User: The target is an LXG domain-containing protein from Listeria.

Target sequence: MSKEVNLQQDEYNKISQKLSETHKQIISDLSKQCKEIKKLVAKDGCFQVNDLSPKITELLSVIDSDLIDGFEQVFESSETSISSFIEIISNCDTIC

Starting minibinder sequence: NALEILISLLKILISIFKKGKKADRSITDEFISKGPKVPSEFSYEESIINLLENTVSDFEDFIKSN

Modelled complex:
């Protein structure tokens, strides 16, 4: 009797979990790559001597905070939207 | 060459960004076909990736000129 509603909720919950896991993997991959870039720049002082230094400084600022924070904000927004929809469906119980 | 290595690492970062955006859109598009429209706005993040792409191009031009 209520199995159809539970199956739809299970499918939506699986998609939501897949999204959350994918988001965590994306953030992890970005964080690891940013760490490698920071390690390279910290080891090589030659980046600090020429016309490249201002561009490298801007690059580190963008990578360290803006890139990852931007993805986290978008990811949180989409996950919240999906969770709100699933909650609305759970409350409506339109089949019974 | 340190600059060439940096360029390679930046290209990988850009690739992770683009693949991540594509993967997110693929999953949210799957959800949209079964539910409501999910906001998926990467406008700010795309401007960041444009900055990185331009920076890579500038570094590549620097190597070619020197």
């Amino acid at each position: 009797m209520s199995k159809e509603v539970n199956l739809q909720q299970d499918e939506y919950n699986k998609i939501s979990q897949k999204l959350s896991e994918t988001h965590k993997q994306i953030i992890s991959d970005l964080s690891k790559q940013c760490k490698e870039i920071k390690k390279l720049v910290a080891k090589d002082g030659c980046f600090q001597v020429n016309d490249l230094s201002p561009k490298i400084t801007e690059l580190l600022s963008v990578i360290d905070s803006d890139l990852i924070d931007g993805f986290e904000q978008v990811f949180e927004s989409s996950e919240t939207s999906i969770s709100s929809f699933i909650e609305i469906i759970s409350n409506c119980d339109t089949i019974c | 060459n340190a600059l060439e290595i940096l360029i390679s690492l930046l290209k990988i970062l850009i690739s992770i960004f683009k693949k991540g955006k594509k993967a997110d859109r693929s999953i949210t598009d799957e959800f949209i076909s079964k539910g409501p429209k999910v906001p998926s706005e990467f406008s700010y993040e795309e401007s960041i990736i444009n900055l990185l792409e331009n920076t890579v191009s500038d570094f590549e031009d620097f190597i070619k000129s020197n």

All structures and binding effects here are computational predictions, not experimental measurements.

What happens with L13M and F17L in the binder's first helix?

Reply: The pair is predicted to be neutral, so the parent sequence stays. Met13 keeps the target's Gln33 and Cys34 but gives up Leu30, Ile37 and Leu67. Leu17 still meets the target's Phe71 and exchanges Leu67 for Leu30. Both replacements remain hydrophobic, which may be why the rearrangement is tolerated.

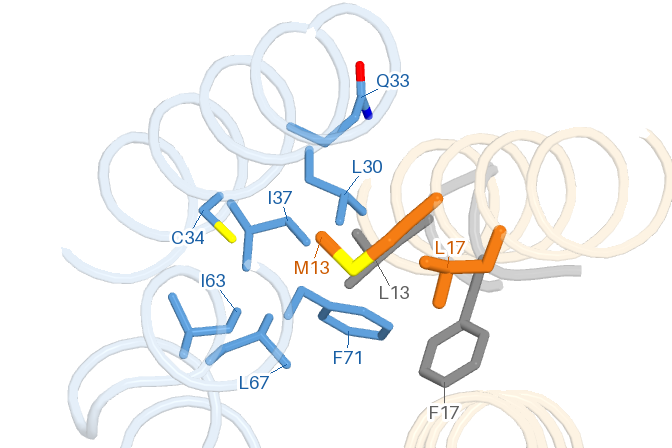
L13M and F17L, with old side chains in gray, new ones in orange, and target residues including Leu30, Gln33 and Phe71 in blue. Dashes in these pictures mark polar contacts in a single prediction; only those that persist from model to model count as bonds in the text.

User: What about L9Y and L10W in the same helix?

Reply: This mutant is strongly disfavored by the calculation. In the parent sequence, Leu9 lies against the target's Ile37 and Leu40, and Leu10 against its Leu59. The mutant cannot be placed reliably, so its contacts are unknown, but aromatic rings may be too bulky here.

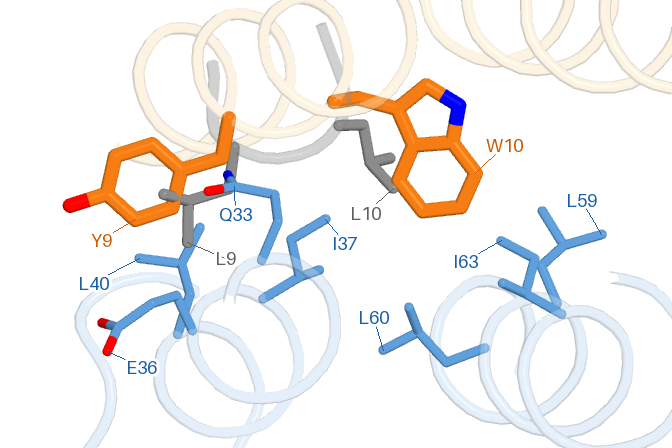
L9Y and L10W, with target residues Ile37, Leu40 and Leu59.

User: And L10W with A2F, near the binder's N-terminus?

Reply: It is a far poorer predicted binder. Ala2 normally touches the target's Phe47, and there is no dependable model of the new contacts. Suspicion falls on Trp10, shared with the previous mutant, although neither mutant isolates it.

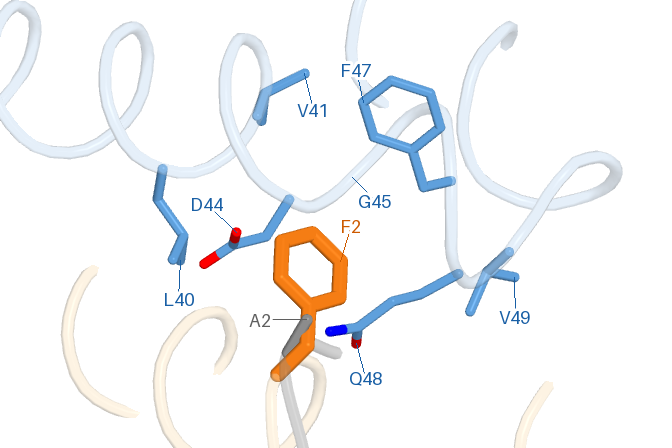
A2F, with target residues Leu40, Asp44 and Phe47.

User: How does E45F in the second helix fare?

Reply: Predicted binding is essentially unchanged, and the replacement is not kept. Glu45 rests against the target's Gly70 and Phe71, whereas Phe45 meets Phe71 and Phe75. A ring suits that aromatic patch, but the binder's Phe42 loses those same partners, so gain and loss may cancel.

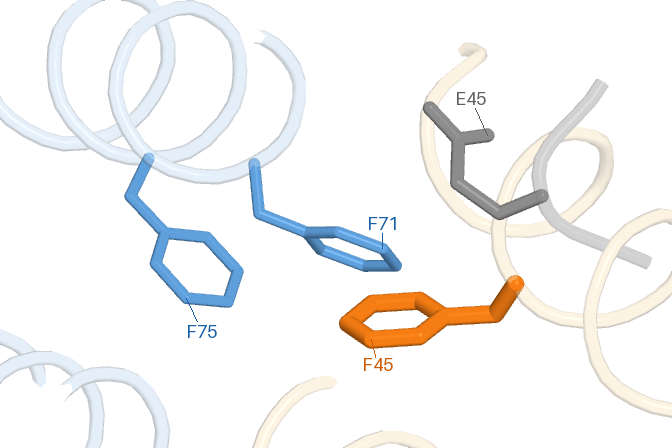
E45F beside target Phe71 and Phe75, with the old binder overlaid on the new pose.

User: What do A23T and L52R do, one in each helix?

Reply: They are predicted to diminish binding sharply. Ala23 only grazes the target's Thr22, as Leu52 does its Leu59 and Ile63. The mutant's placement is uncertain, and such light contacts explain little. Arginine may be costly beside that hydrophobic surface, or the replacements may disturb the binder's own fold.

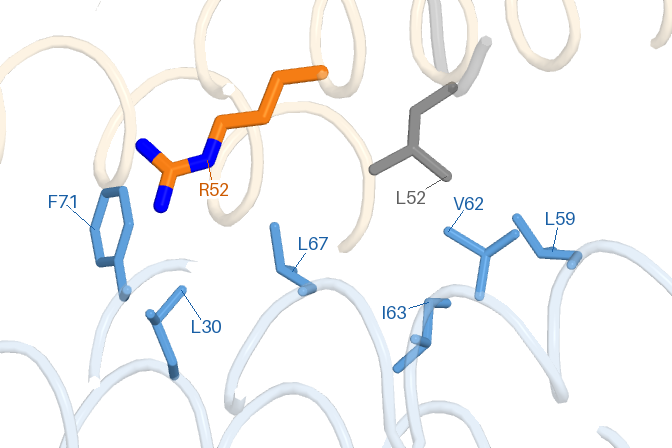
L52R near target Leu59 and Ile63, with the mutant overlaid on the parent's pose.

User: How about P39K in the connecting loop and F42E in the second helix?

Reply: The calculation disfavors them. Pro39 touches the target's Ser81, and Phe42 nestles among its Phe71, Val74 and Phe75. Neither new residue finds a consistent partner, and the binder's Val38 loses target Ile82. Trading a ring for a charge plausibly contributes, but the two effects are not separated.

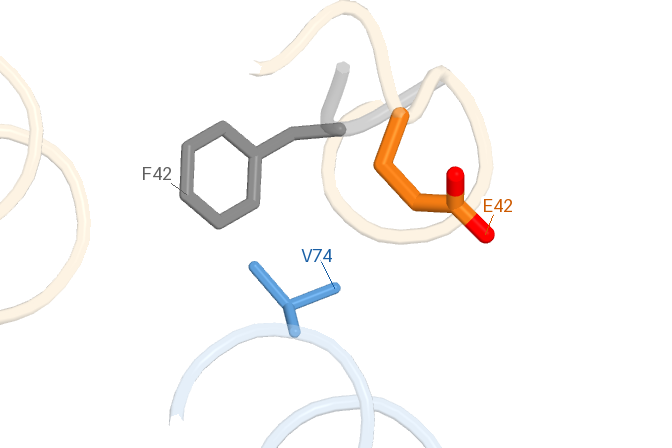
F42E and target Val74, with the old binder overlaid on the new pose.

User: What is the effect of D24M in the first helix?

Reply: It is predicted to be deleterious. Asp24 hydrogen-bonds to the target's His23, while Met24 leans against His23 and Phe75 without that bond. The polar interaction appears to be worth more than the added hydrophobic contact.

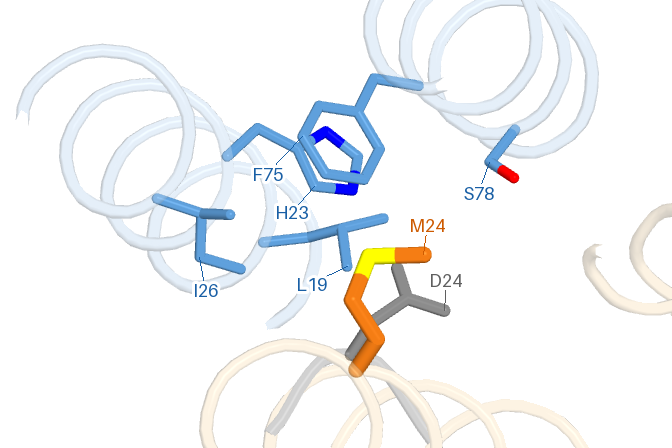
D24M, with target residues His23 and Phe75.

User: And I16E with I27L, also in the first helix?

Reply: This is a poorer predicted binder. Ile16 covers the target's Asp29, Leu30 and Gln33, whereas Glu16 loses that packing and puts a negative charge near Asp29. Leu27 retains the target's Leu19 and Thr22 but loses Lys18. Charge repulsion is a likely cause, though the altered shape at 27 could also matter.

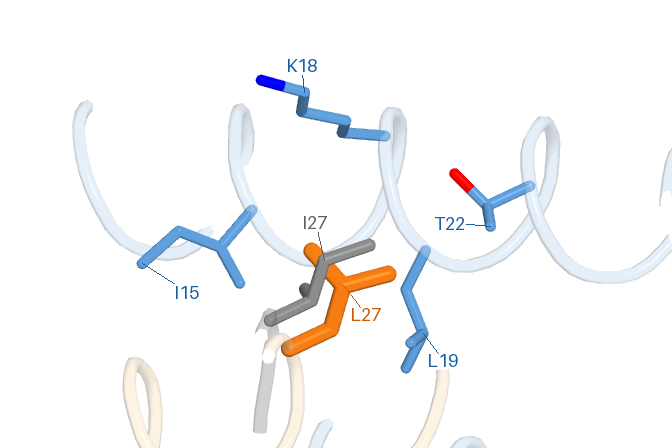
I27L, with target residues Lys18, Leu19 and Thr22.

User: What comes of L13K with F59V?

Reply: The pair is predicted to be strongly deleterious. Leu13 sits among the target's Leu30, Cys34, Ile37 and Leu67, and Phe59, in the second helix, meets its Leu52 and Lys55. No reliable complex emerges. Lysine would probably bury a charge, while valine would cover less surface than the ring.

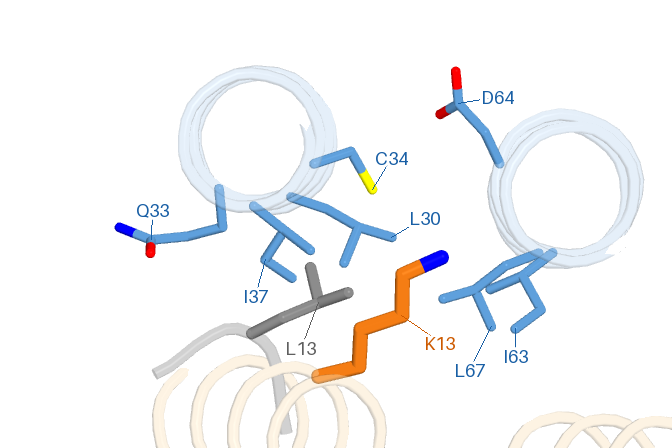
L13K, with target residues Leu30, Cys34, Ile37 and Leu67.

User: Suppose L6V, L13Y, F17M and L51A come together?

Reply: The calculation heavily disfavors that mutant, and the parent sequence is still the starting one. Besides altering positions 13 and 17, it shortens Leu6, which contacts target Leu40 and Phe47, and Leu51, which contacts target Glu58 and Val62. Tyrosine might crowd its site while the smaller residues leave gaps, but there is no trustworthy structure to check.

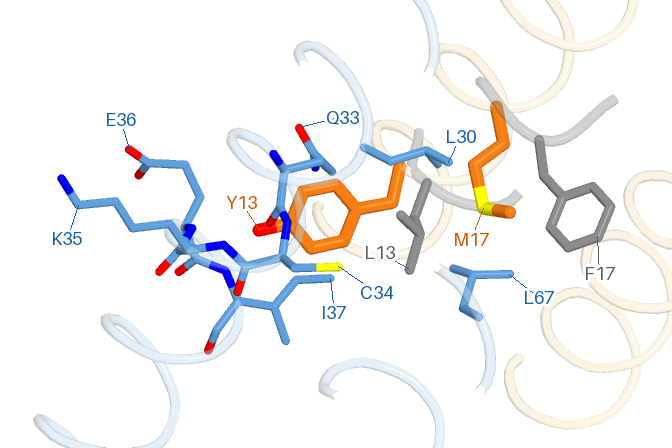
L13Y and F17M near target Leu30, Cys34 and Leu67, with the mutant overlaid on the parent's pose.

User: What about I5E, P36G, E45F and L51Y together?

Reply: They are predicted to boost binding, and this mutant becomes the parent sequence. Glu5 keeps the contact with target Leu40, and Tyr51 those with target Glu58 and Val62. In the loop, Gly36 only brushes the target's Phe85, where proline rested. Phe45 again meets target Phe71 and Phe75.

Elsewhere, the binder's Glu41 gains target Val74 and a hydrogen bond to Ser78, and its Phe17 gains target Leu30, while its Leu13 and Phe42 shed contacts. Glycine may let the loop resettle, but no single replacement can take the credit, and E45F alone is neutral.

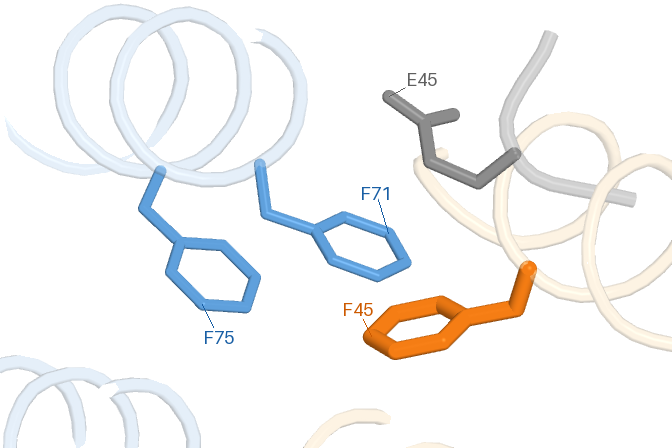
E45F beside target Phe71 and Phe75, with the old binder superimposed on the new pose.

User: How does E41T in the loop compare?

Reply: It is a better predicted binder and is carried forward. Glu41 touches the target's Val74, Phe75 and Ser78, hydrogen-bonding to the serine, while Thr41 keeps only Val74. The binder's Lys37 gains target Phe85, and its Lys34 slips from target Glu11. The contacts do not readily explain the gain, though removing a charge from beside hydrophobic residues may help.

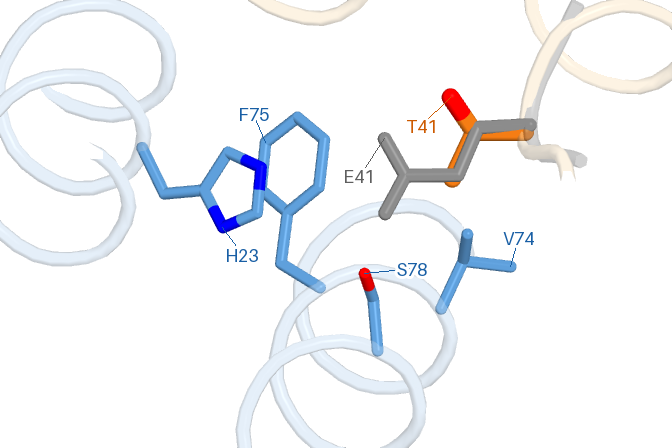
E41T, with target residues Val74, Phe75 and Ser78.

User: And K34M, at the end of the first helix?

Reply: The calculation shows no clear preference, so Lys34 stays. Both residues form a backbone hydrogen bond with the target's Tyr12. Lysine touches target Ile15, whereas methionine lies along Glu11 and Tyr12. A long, flexible side chain seems sufficient, even without a charge.

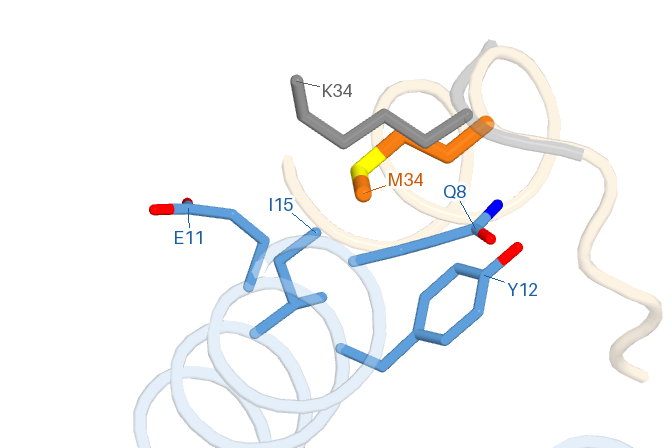
K34M, with target residues Glu11, Tyr12 and Ile15.

User: What about K34V with A2S?

Reply: That combination is predicted to diminish binding. Val34 touches the target's Tyr12 but loses the backbone hydrogen bond and Ile15. Ser2 keeps target Phe47 and loses Cys46. Short, branched valine may suit this helix end less than lysine or methionine, although serine could share the blame.

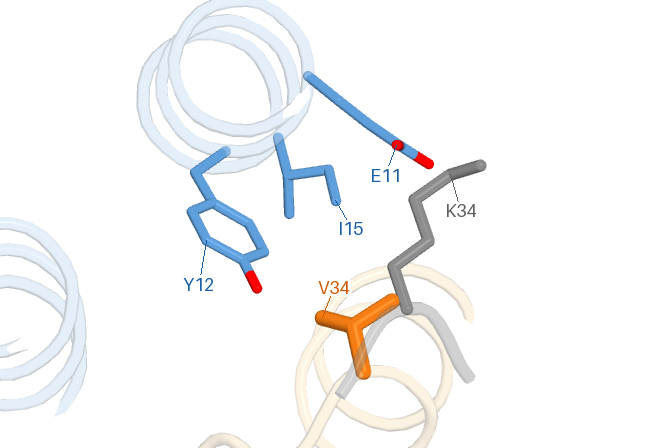
K34V, with target residues Glu11, Tyr12 and Ile15.

User: What happens with P39K and, in the second helix, Y44E?

Reply: The pair is favored by the calculation, and both replacements join the parent sequence. Where Pro39 simply touches target Ser81, Lys39 hydrogen-bonds to Ser77 and makes backbone hydrogen bonds with Ser78 and Ser81. Glu44 retains tyrosine's contacts with target Phe71 and Val74. The new bonds are a plausible cause, though neither replacement is isolated. Lys39 forms none in the earlier mutant with F42E, so its value probably depends on its surroundings.

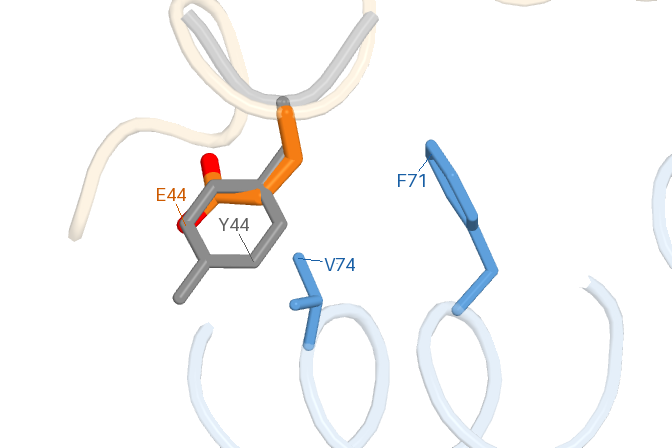
Y44E, with target residues Phe71 and Val74.

User: How do L9M and K39N fare?

Reply: They are predicted to be neutral and are not adopted. Met9 reproduces leucine's contacts with the target's Gln33, Glu36, Ile37 and Leu40. Asn39 preserves the bonds to the target's serines, suggesting that hydrogen bonding matters more here than positive charge.

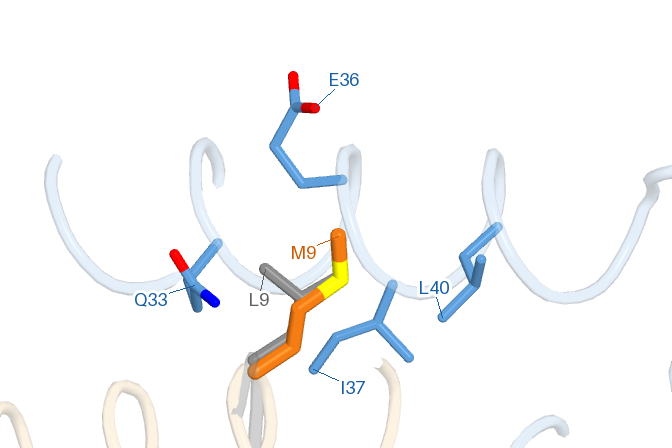
L9M, with target residues Gln33, Glu36, Ile37 and Leu40.

User: And I27Q with the loop replacement G35N?

Reply: This mutant is a much poorer predicted binder. Ile27 fits against the target's Lys18, Leu19 and Thr22, but Gln27 merely skims Ile15. Position 35 has little target contact either way, and the binder's Glu30 and Lys34 lose packing against target Ile15 and Glu11, respectively. Glutamine may remove a hydrophobic anchor, and losing glycine may strain the turn.

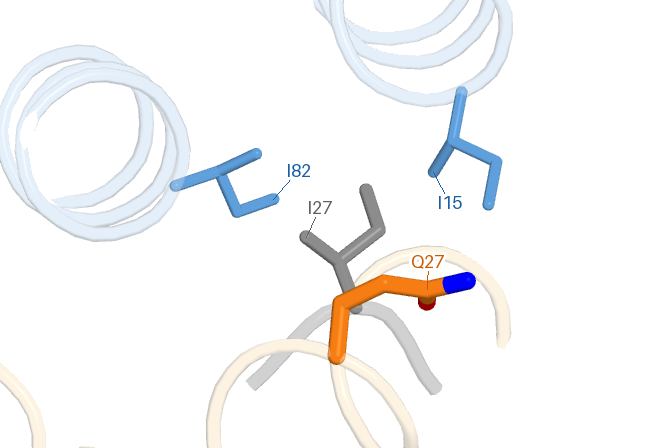
I27Q and target Ile15 and Ile82, with the old binder overlaid on the new pose.

User: Which sequence is best overall, and what does this target want from a binder?

Reply: The best carries I5E, P36G, P39K, E41T, Y44E, E45F and L51Y. It is a far better predicted binder than the start, with a confidently modelled interface.

Its sequence is: NALEELISLLKILISIFKKGKKADRSITDEFISKGGKVKSTFSEFESIINYLENTVSDFEDFIKSN

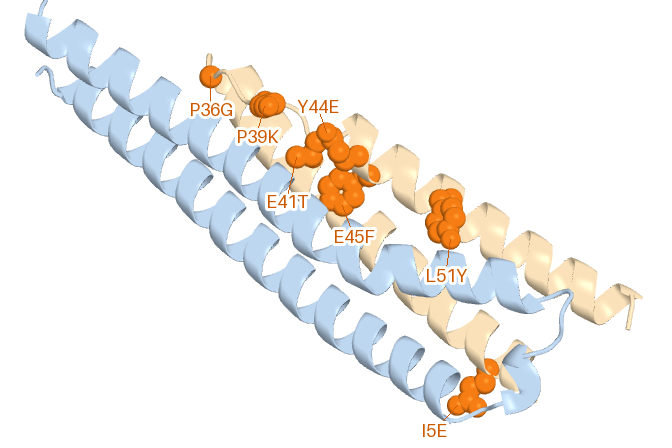
The whole final complex, with the target pale blue, the binder pale orange, and side chains that differ from the start as orange spheres.

The predictions favor a long hydrophobic face against the target's helices. On the binder's first helix, that means Leu6, Leu9, Leu10, Leu13, Ile16, Phe17, Ile27 and the unvaried Phe31, with methionine tolerated at 9 and 13 and leucine at 17. On the second, Phe45 and Ile48 cover the region around target Phe71, while Tyr51 and Phe59 extend the face.

They also favor specific polar contacts from the binder: aspartate at 24 for target His23, a long side chain at 34 that preserves the backbone bond with target Tyr12, and lysine or asparagine at 39 for the target's serines. At 41, threonine is preferred to glutamate.

The calculation argues against methionine at 24 and, judging from combined replacements, against bulky rings at 9, 10 and 13, charges at 13, 16 and 52, glutamine at 27 and valine at 34.